Researcher: The target is a DUF5615 domain-containing protein: MKFKVDENLPAEHAAMLRDAGHEADTVADQRLTGSDDAALFERCQAEGRILLTLDLDFGSVQAYPPKSHFGIVVFRSRTQDKPTLIALLNRLLPVFRNRSPKQQLWIVENDRVRYREE

The starting binder is this nanobody, numbered sequentially along its chain: QVQLVESGGGLVQTGGSLRLSCAASGRTDSIYEMGWFRQAPGKEREFVSSIYLRTGSTFYANSVKGRFTISRDNAKNTVYLQMNSLKAEDTAVYYCAASVNIPIGLLRPEYADYWGQGTQVTVSS

Backbone model:
């Protein structure tokens, strides 16, 4: 799968996705740092990429209808420190092997992924 | 909606066996994990066992490992708990639970979206 890793996530997430056999860009790699949410979203759709982010604003199904995008994955762990986010992606990688977030909003909690299609 | 119906509880002597069943109906294609919790009088509901319906991966509380076996029949939307070598401390109401969220950690009561009504298991000496 193809991913865009938002600037608010650890840069290690892109390397982890690549090591798992996916394609991954970061906002920093694209020199998009400081871009607003709408511009980042539009770039993801133009590139056919799944967005990974900590920004809960991307969790609005009204603003970002699931059927209109390649997938949005919002990390909502109890703490947002780097070790927690790295561990969380490690547990999420096996799920990506068998399931795509395409046309879905995923909310990734410590032990569960909640998702919406509408 | 999902409905869960347990069966197979009863009275059994120490060292005996029981097999619990939990049949799911409704939107069963949305279920990712099913499992069993139990609650003894005056205690909190505790995890017993669970199974991922997509992969068949199984999980057990330390107190039941080696004695209990969880299994599934996806064609019947049913999970089973085979309970062997029963002890007095296994006496409880056993509840079936289901989660429609994708599991990336342990099944806990707050993550169970649906519950059965419970079935009594009583182990006498």
């Amino acid at each position: 799968m193809k991913f865009k890793v938002d600037e608010n996530l650890p840069a290690e997430h892109a390397a982890m996705l690549r090591d798992a056999g996916h394609e991954a860009d970061t906002v920093a790699d694209q020199r998009l740092t400081g871009s607003d949410d709408a511009a980042l979203f539009e770039r993801c759709q133009a590139e056919g990429r799944i967005l990974l982010t900590l920004d809960l604003d991307f969790g609005s199904v009204q603003a970002y209808p699931p059927k209109s995008h390649f997938g949005i994955v919002v990390f909502r762990s109890r703490t947002q420190d780097k070790p927690t986010l790295i561990a969380l992606l490690n547990r999420l990688l096996p799920v990506f092997r068998n399931r795509s977030p395409k046309q879905q909003l995923w909310i990734v909690e410590n032990d569960r992924v909640r998702y919406r299609e509408e | 909606q999902v409905q869960l119906v347990e069966s197979g509880g009863g009275l059994v002597q120490t060292g005996g066996s029981l097999r619990l069943s939990c049949a799911a109906s409704g939107r069963t294609d949305s279920i990712y994990e099913m499992g069993w919790f139990r609650q003894a009088p005056g205690k909190e509901r505790e995890f017993v066992s669970s199974i991922y319906l997509r992969t068949g991966s199984t999980f057990y509380a330390n107190s039941v490992k080696g004695r209990f076996t969880i299994s599934r029949d996806n064609a019947k939307n049913t999970v089973y708990l085979q309970m062997n070598s029963l002890k007095a401390e296994d006496t409880a109401v056993y509840y079936c639970a289901a989660s429609v969220n994708i599991p990336i950690g342990l099944l806990r009561p707050e993550y169970a979206d649906y519950w059965g009504q419970g079935t009594q298991v009583t182990v006498s000496s």

Modeller: All structures and shifts in binding discussed here are predictions, not measurements.

Researcher: What do S99N and Y111F, in the binder's CDR3, do in the first trial?

Modeller: They are expected to reduce affinity. The binder has no reliable placement on the target before or after, so contacts cannot explain why. The starting design remains our template.

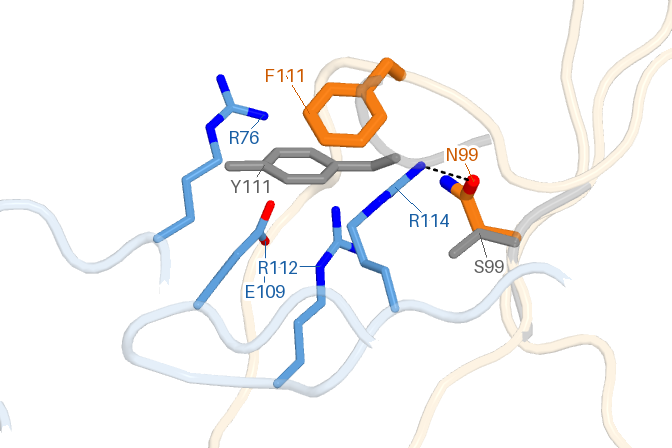
Binder changes S99N and Y111F near target R76, E109, R112 and R114, with the old binder overlaid on the new pose, old side chains gray, new ones orange and target residues blue. Dashes in these pictures mark polar contacts in a single prediction; some don't hold up in repeat predictions, and the text doesn't count them.

Researcher: And S99E with I104Y, in the same loop?

Modeller: Lower affinity is expected here too. The binding geometry stays uncertain, and the effects of the added charge and the aromatic ring cannot be separated. Neither is kept.

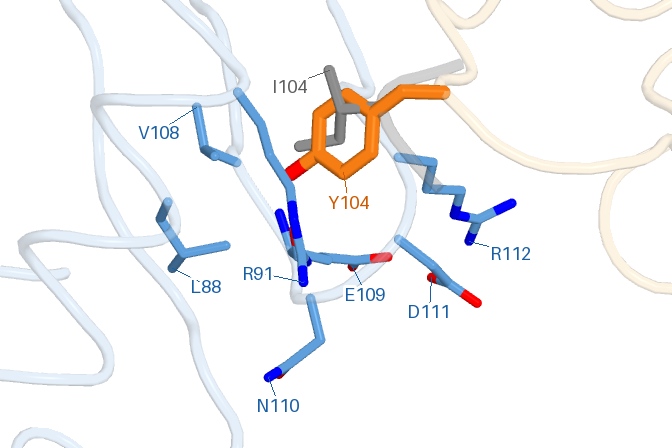
Binder change I104Y with target L88, R91 and V108 through R112.

Researcher: What about L107I alone?

Modeller: It is expected to reduce affinity. The change only moves a branch closer to the CDR3 backbone, and without a dependable pose the cause is unclear. The template stands.

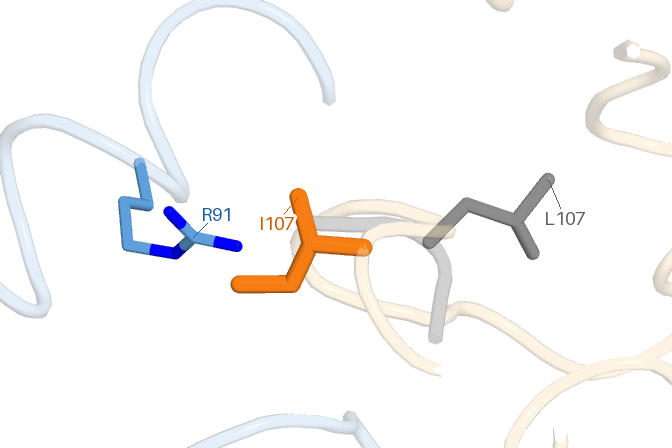
Binder change L107I near target R91, with the old binder overlaid on the new pose.

Researcher: How does N101A, also in CDR3, fare?

Modeller: It is expected to enhance affinity greatly. The previously unsettled binder now takes a defined position, with its A101 resting against target R112 and R114. Arginine has a hydrocarbon stem beneath its charged tip, and a small methyl group may fit against those stems better than a larger, polar amide. This becomes the template.

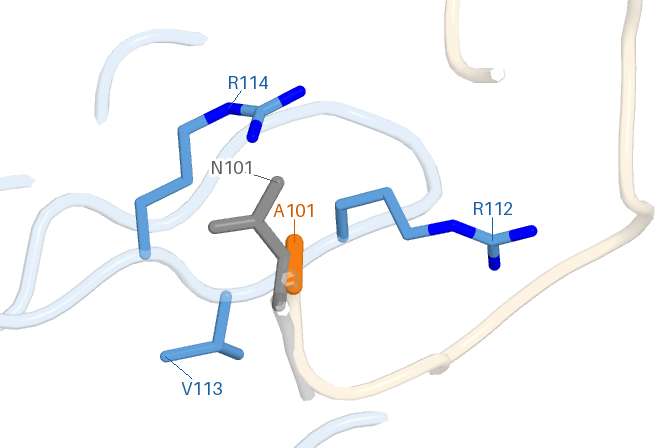
Binder change N101A with target R112, V113 and R114.

Researcher: What happens with L106M and R108K, further along CDR3?

Modeller: The pair is expected to enhance affinity, and both are carried forward. Binder M106 only grazes target D111 and R112, as the leucine does. Binder K108 preserves the salt bridge to target D111 but loses the arginine's close approach to target R78. Less repulsion between positive charges could explain the gain, although binder E110 also loses its salt bridge to that same R78, and neither change is tested alone.

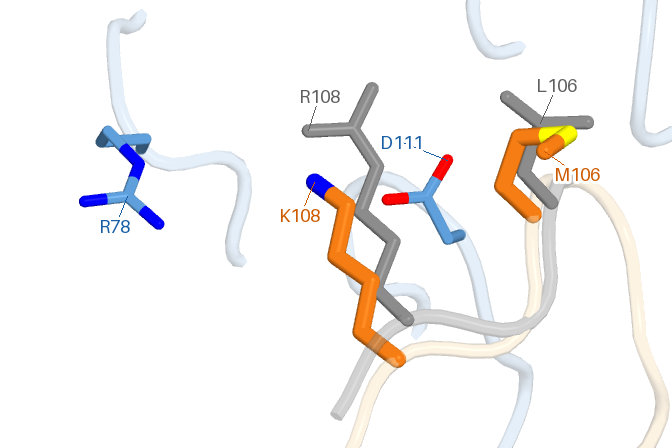
Binder changes R108K and L106M with target R78 and D111.

Researcher: Suppose CDR3 takes G105R and Y111D.

Modeller: Expected affinity falls steeply, so both are dropped. In the template, the backbone of binder G105 hydrogen-bonds to target R112 and to the backbone of target D111. Binder Y111 lies against both of those loop residues and hydrogen-bonds to the aspartate. With the changes, the binder can no longer be placed reliably. Arginine may crowd the close backbone approach, or the new acid may repel target D111.

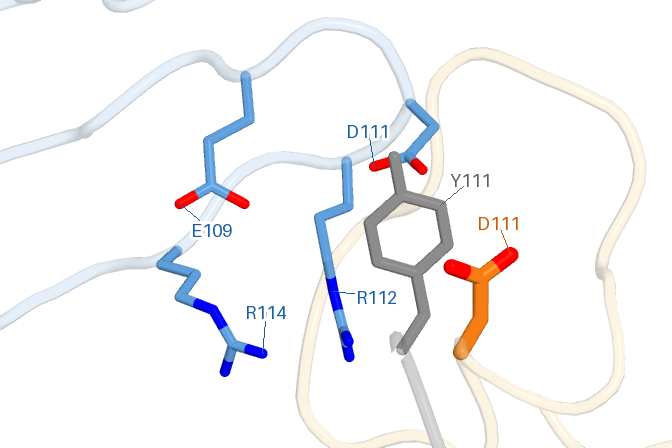
Binder change Y111D with target E109, D111, R112 and R114.

Researcher: How about A101F with G105Y?

Modeller: These are expected to reduce affinity sharply, and the template stays. No clear pose remains to show binder position 101 against target R112 and R114, or the backbone bonds at binder position 105. Both sites may lack room for a ring, though either change could be responsible.

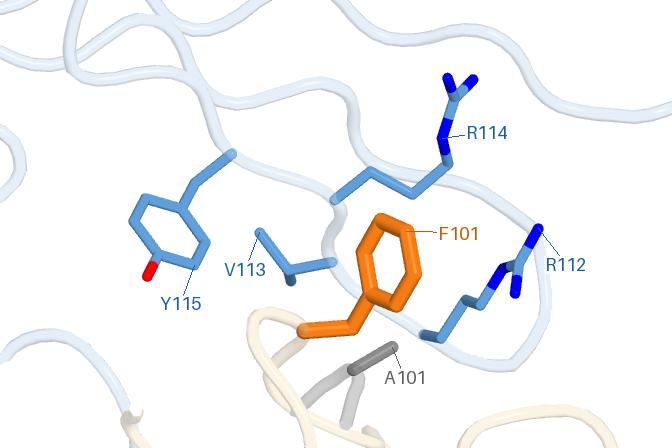
Binder change A101F with target R112, V113, R114 and Y115.

Researcher: What comes of Y32E in CDR1 plus I102T in CDR3?

Modeller: A large reduction in affinity is expected, so neither is retained. Binder Y32 hydrogen-bonds to target R99 and Y115, whereas E32 makes a salt bridge to R99. Binder I102 nestles against target V95, R99, V113 and Y115. Threonine keeps the backbone bond to V113 and adds a hydrogen bond to Y115, but gives up packing with R99 and V113. The new polar contacts probably do not repay the lost coverage of this largely hydrophobic patch.

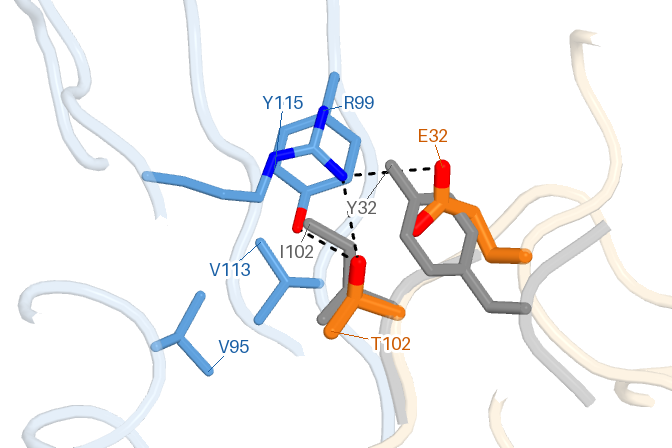
Binder changes I102T and Y32E with target V95, R99, V113 and Y115.

Researcher: And G105D by itself?

Modeller: On its own it is expected to reduce affinity severely. Where binder G105 makes backbone bonds to target D111 and R112, aspartate leaves the whole pose uncertain. Glycine has no side chain and allows unusual backbone angles, and either property may be needed here. Repulsion from target D111 could add to the cost. The glycine stays.

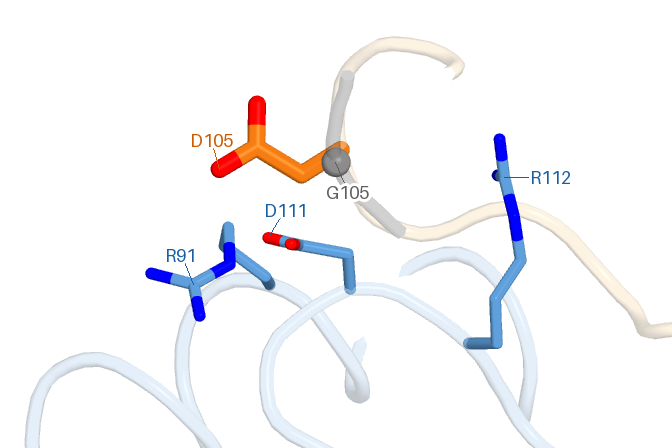
Binder change G105D with target R91, D111 and R112.

Researcher: What does K108H do in CDR3?

Modeller: Much weaker affinity is expected. The salt bridge from binder K108 to target D111 gives way to a glancing contact. Histidine is shorter and mostly uncharged at neutral pH, which likely makes it a poor partner for that acid. Binder I102 gains contact with target W106, apparently without compensating, and the template keeps lysine.

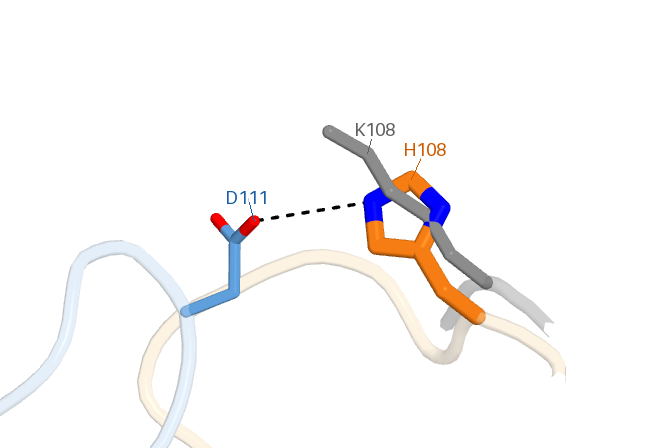
Binder change K108H with target D111.

Researcher: What about G105S together with D113E, both in CDR3?

Modeller: They are expected to reduce affinity greatly and are set aside. In the template, binder D113 forms a salt bridge with target R114, but the variant's placement is too uncertain to assign contacts. Even serine may disturb the backbone bonding at binder position 105, or the longer glutamate may misplace its charge.

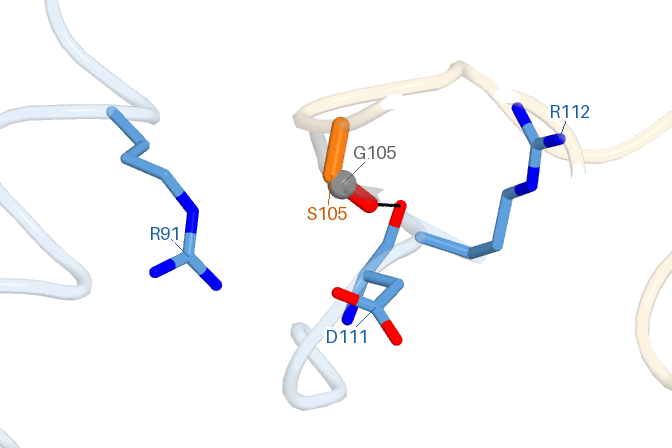
Binder change G105S with target R91, D111 and R112.

Researcher: How does the trial of Y32W in CDR1 and Y111T in CDR3 turn out?

Modeller: This combination is expected to enhance affinity substantially and becomes the template. Binder W32 keeps a hydrogen bond to target Y115, loses the one to R99, and now lies against both. Binder T111 still touches target R112 but gives up the tyrosine's contacts with target D111. Elsewhere, binder I102 loses contact with target R99, and binder G105 its bond to target R112. Tryptophan's broad ring may outweigh these losses, but the smaller threonine could also contribute.

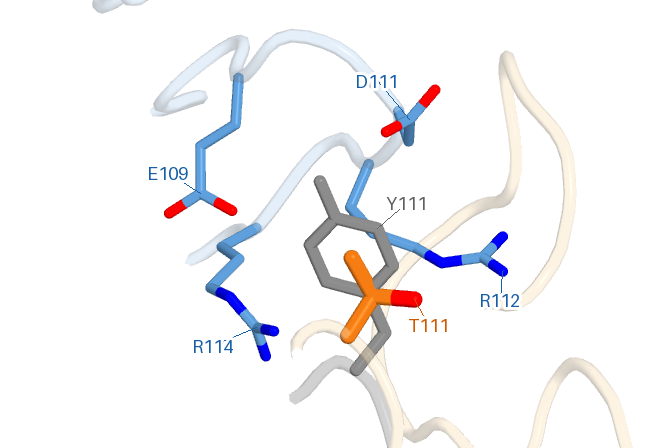
Binder change Y111T with target E109, D111, R112 and R114.

Researcher: What follows from A101E and I104Y in CDR3?

Modeller: Affinity is expected to drop sharply, so the template is unchanged. Binder A101 sits against target R112 and R114, while binder I104 fits against target R91 and N110 through V113, its backbone bonding to R91 and D111. The variant has no trustworthy pose. Glutamate might seem suited to the arginines, but either larger side chain could disrupt a close fit.

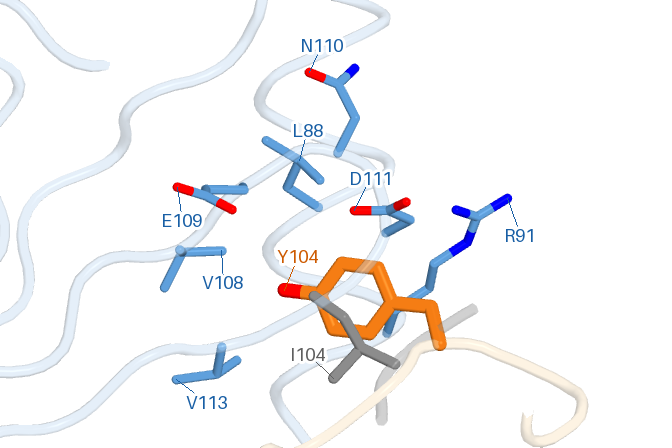
Binder change I104Y with target L88, R91, V108 through D111, and V113.

Researcher: And E33V in CDR1 with L107I in CDR3?

Modeller: The expected result is a major reduction in affinity, and neither is adopted. In the template, binder E33 forms a salt bridge with target R112, which binder L107 only brushes. Afterwards the pose is unresolved. Removing the acid is a plausible cause, but L107I alone is also unfavorable in the starting design, so the blame may be shared.

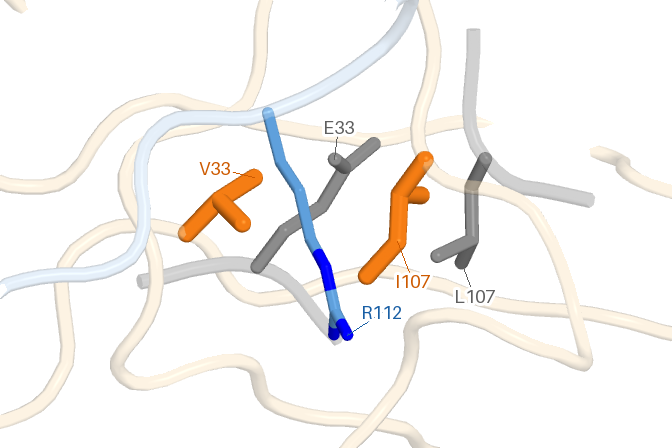
Binder changes E33V and L107I with target R112.

Researcher: What is the effect of I104L with D113H, in CDR3?

Modeller: They are expected to reduce affinity strongly and are not kept. Binder L104 retains the backbone bond to target D111 and reaches L92, but loses the isoleucine's contacts with R91 and N110. Binder H113 has no stable partner, so the salt bridge to target R114 is gone. Either loss could matter, despite a new contact between binder I102 and target W106.

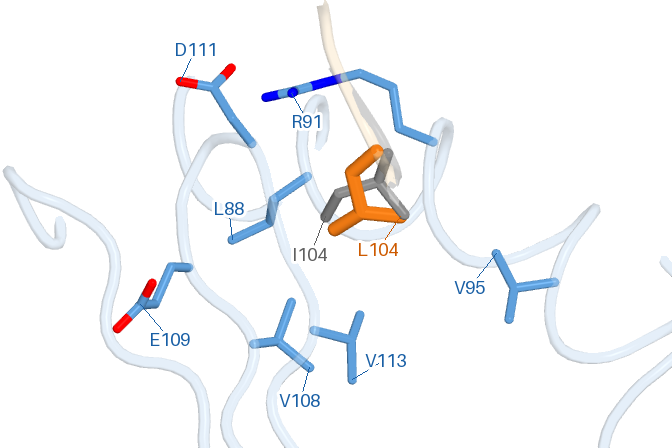
Binder change I104L with target L88, R91, V95, V108, E109, D111 and V113.

Researcher: Which design is best overall?

Modeller: The template carrying Y32W, N101A, L106M, R108K and Y111T, with a confidently modelled interface and far higher expected affinity than the start: QVQLVESGGGLVQTGGSLRLSCAASGRTDSIWEMGWFRQAPGKEREFVSSIYLRTGSTFYANSVKGRFTISRDNAKNTVYLQMNSLKAEDTAVYYCAASVAIPIGMLKPETADYWGQGTQVTVSS

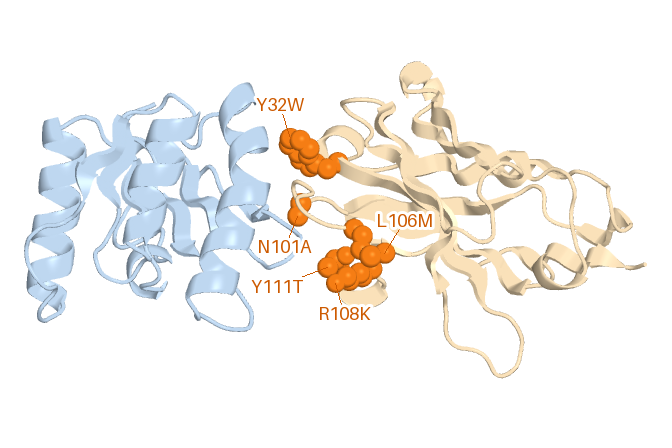
The final complex, with the target pale blue, the binder pale orange and side chains that differ from the start as orange spheres.

Researcher: What does this target want from a binder?

Modeller: The predictions favor a CDR3 that pairs backbone to backbone with the target: binder I102 with target V113, and binder I104 and G105 with target D111. Along that stretch they favor a small alanine at 101, hydrophobic isoleucines at 102 and 104, and glycine at 105. A large aromatic at binder position 32 appears to suit target R99 and Y115, though tryptophan is only assessed alongside binder T111.

Around this core they favor complementary charges, with binder E33 facing target R112, binder D113 facing target R114, and binder K108 facing target D111. The clearest changes to avoid are aspartate at binder position 105 and histidine at 108. Paired changes also argue, less directly, against other side chains at 105, bulk or charge at 101, replacing either isoleucine, and removing the acids at 33 and 113.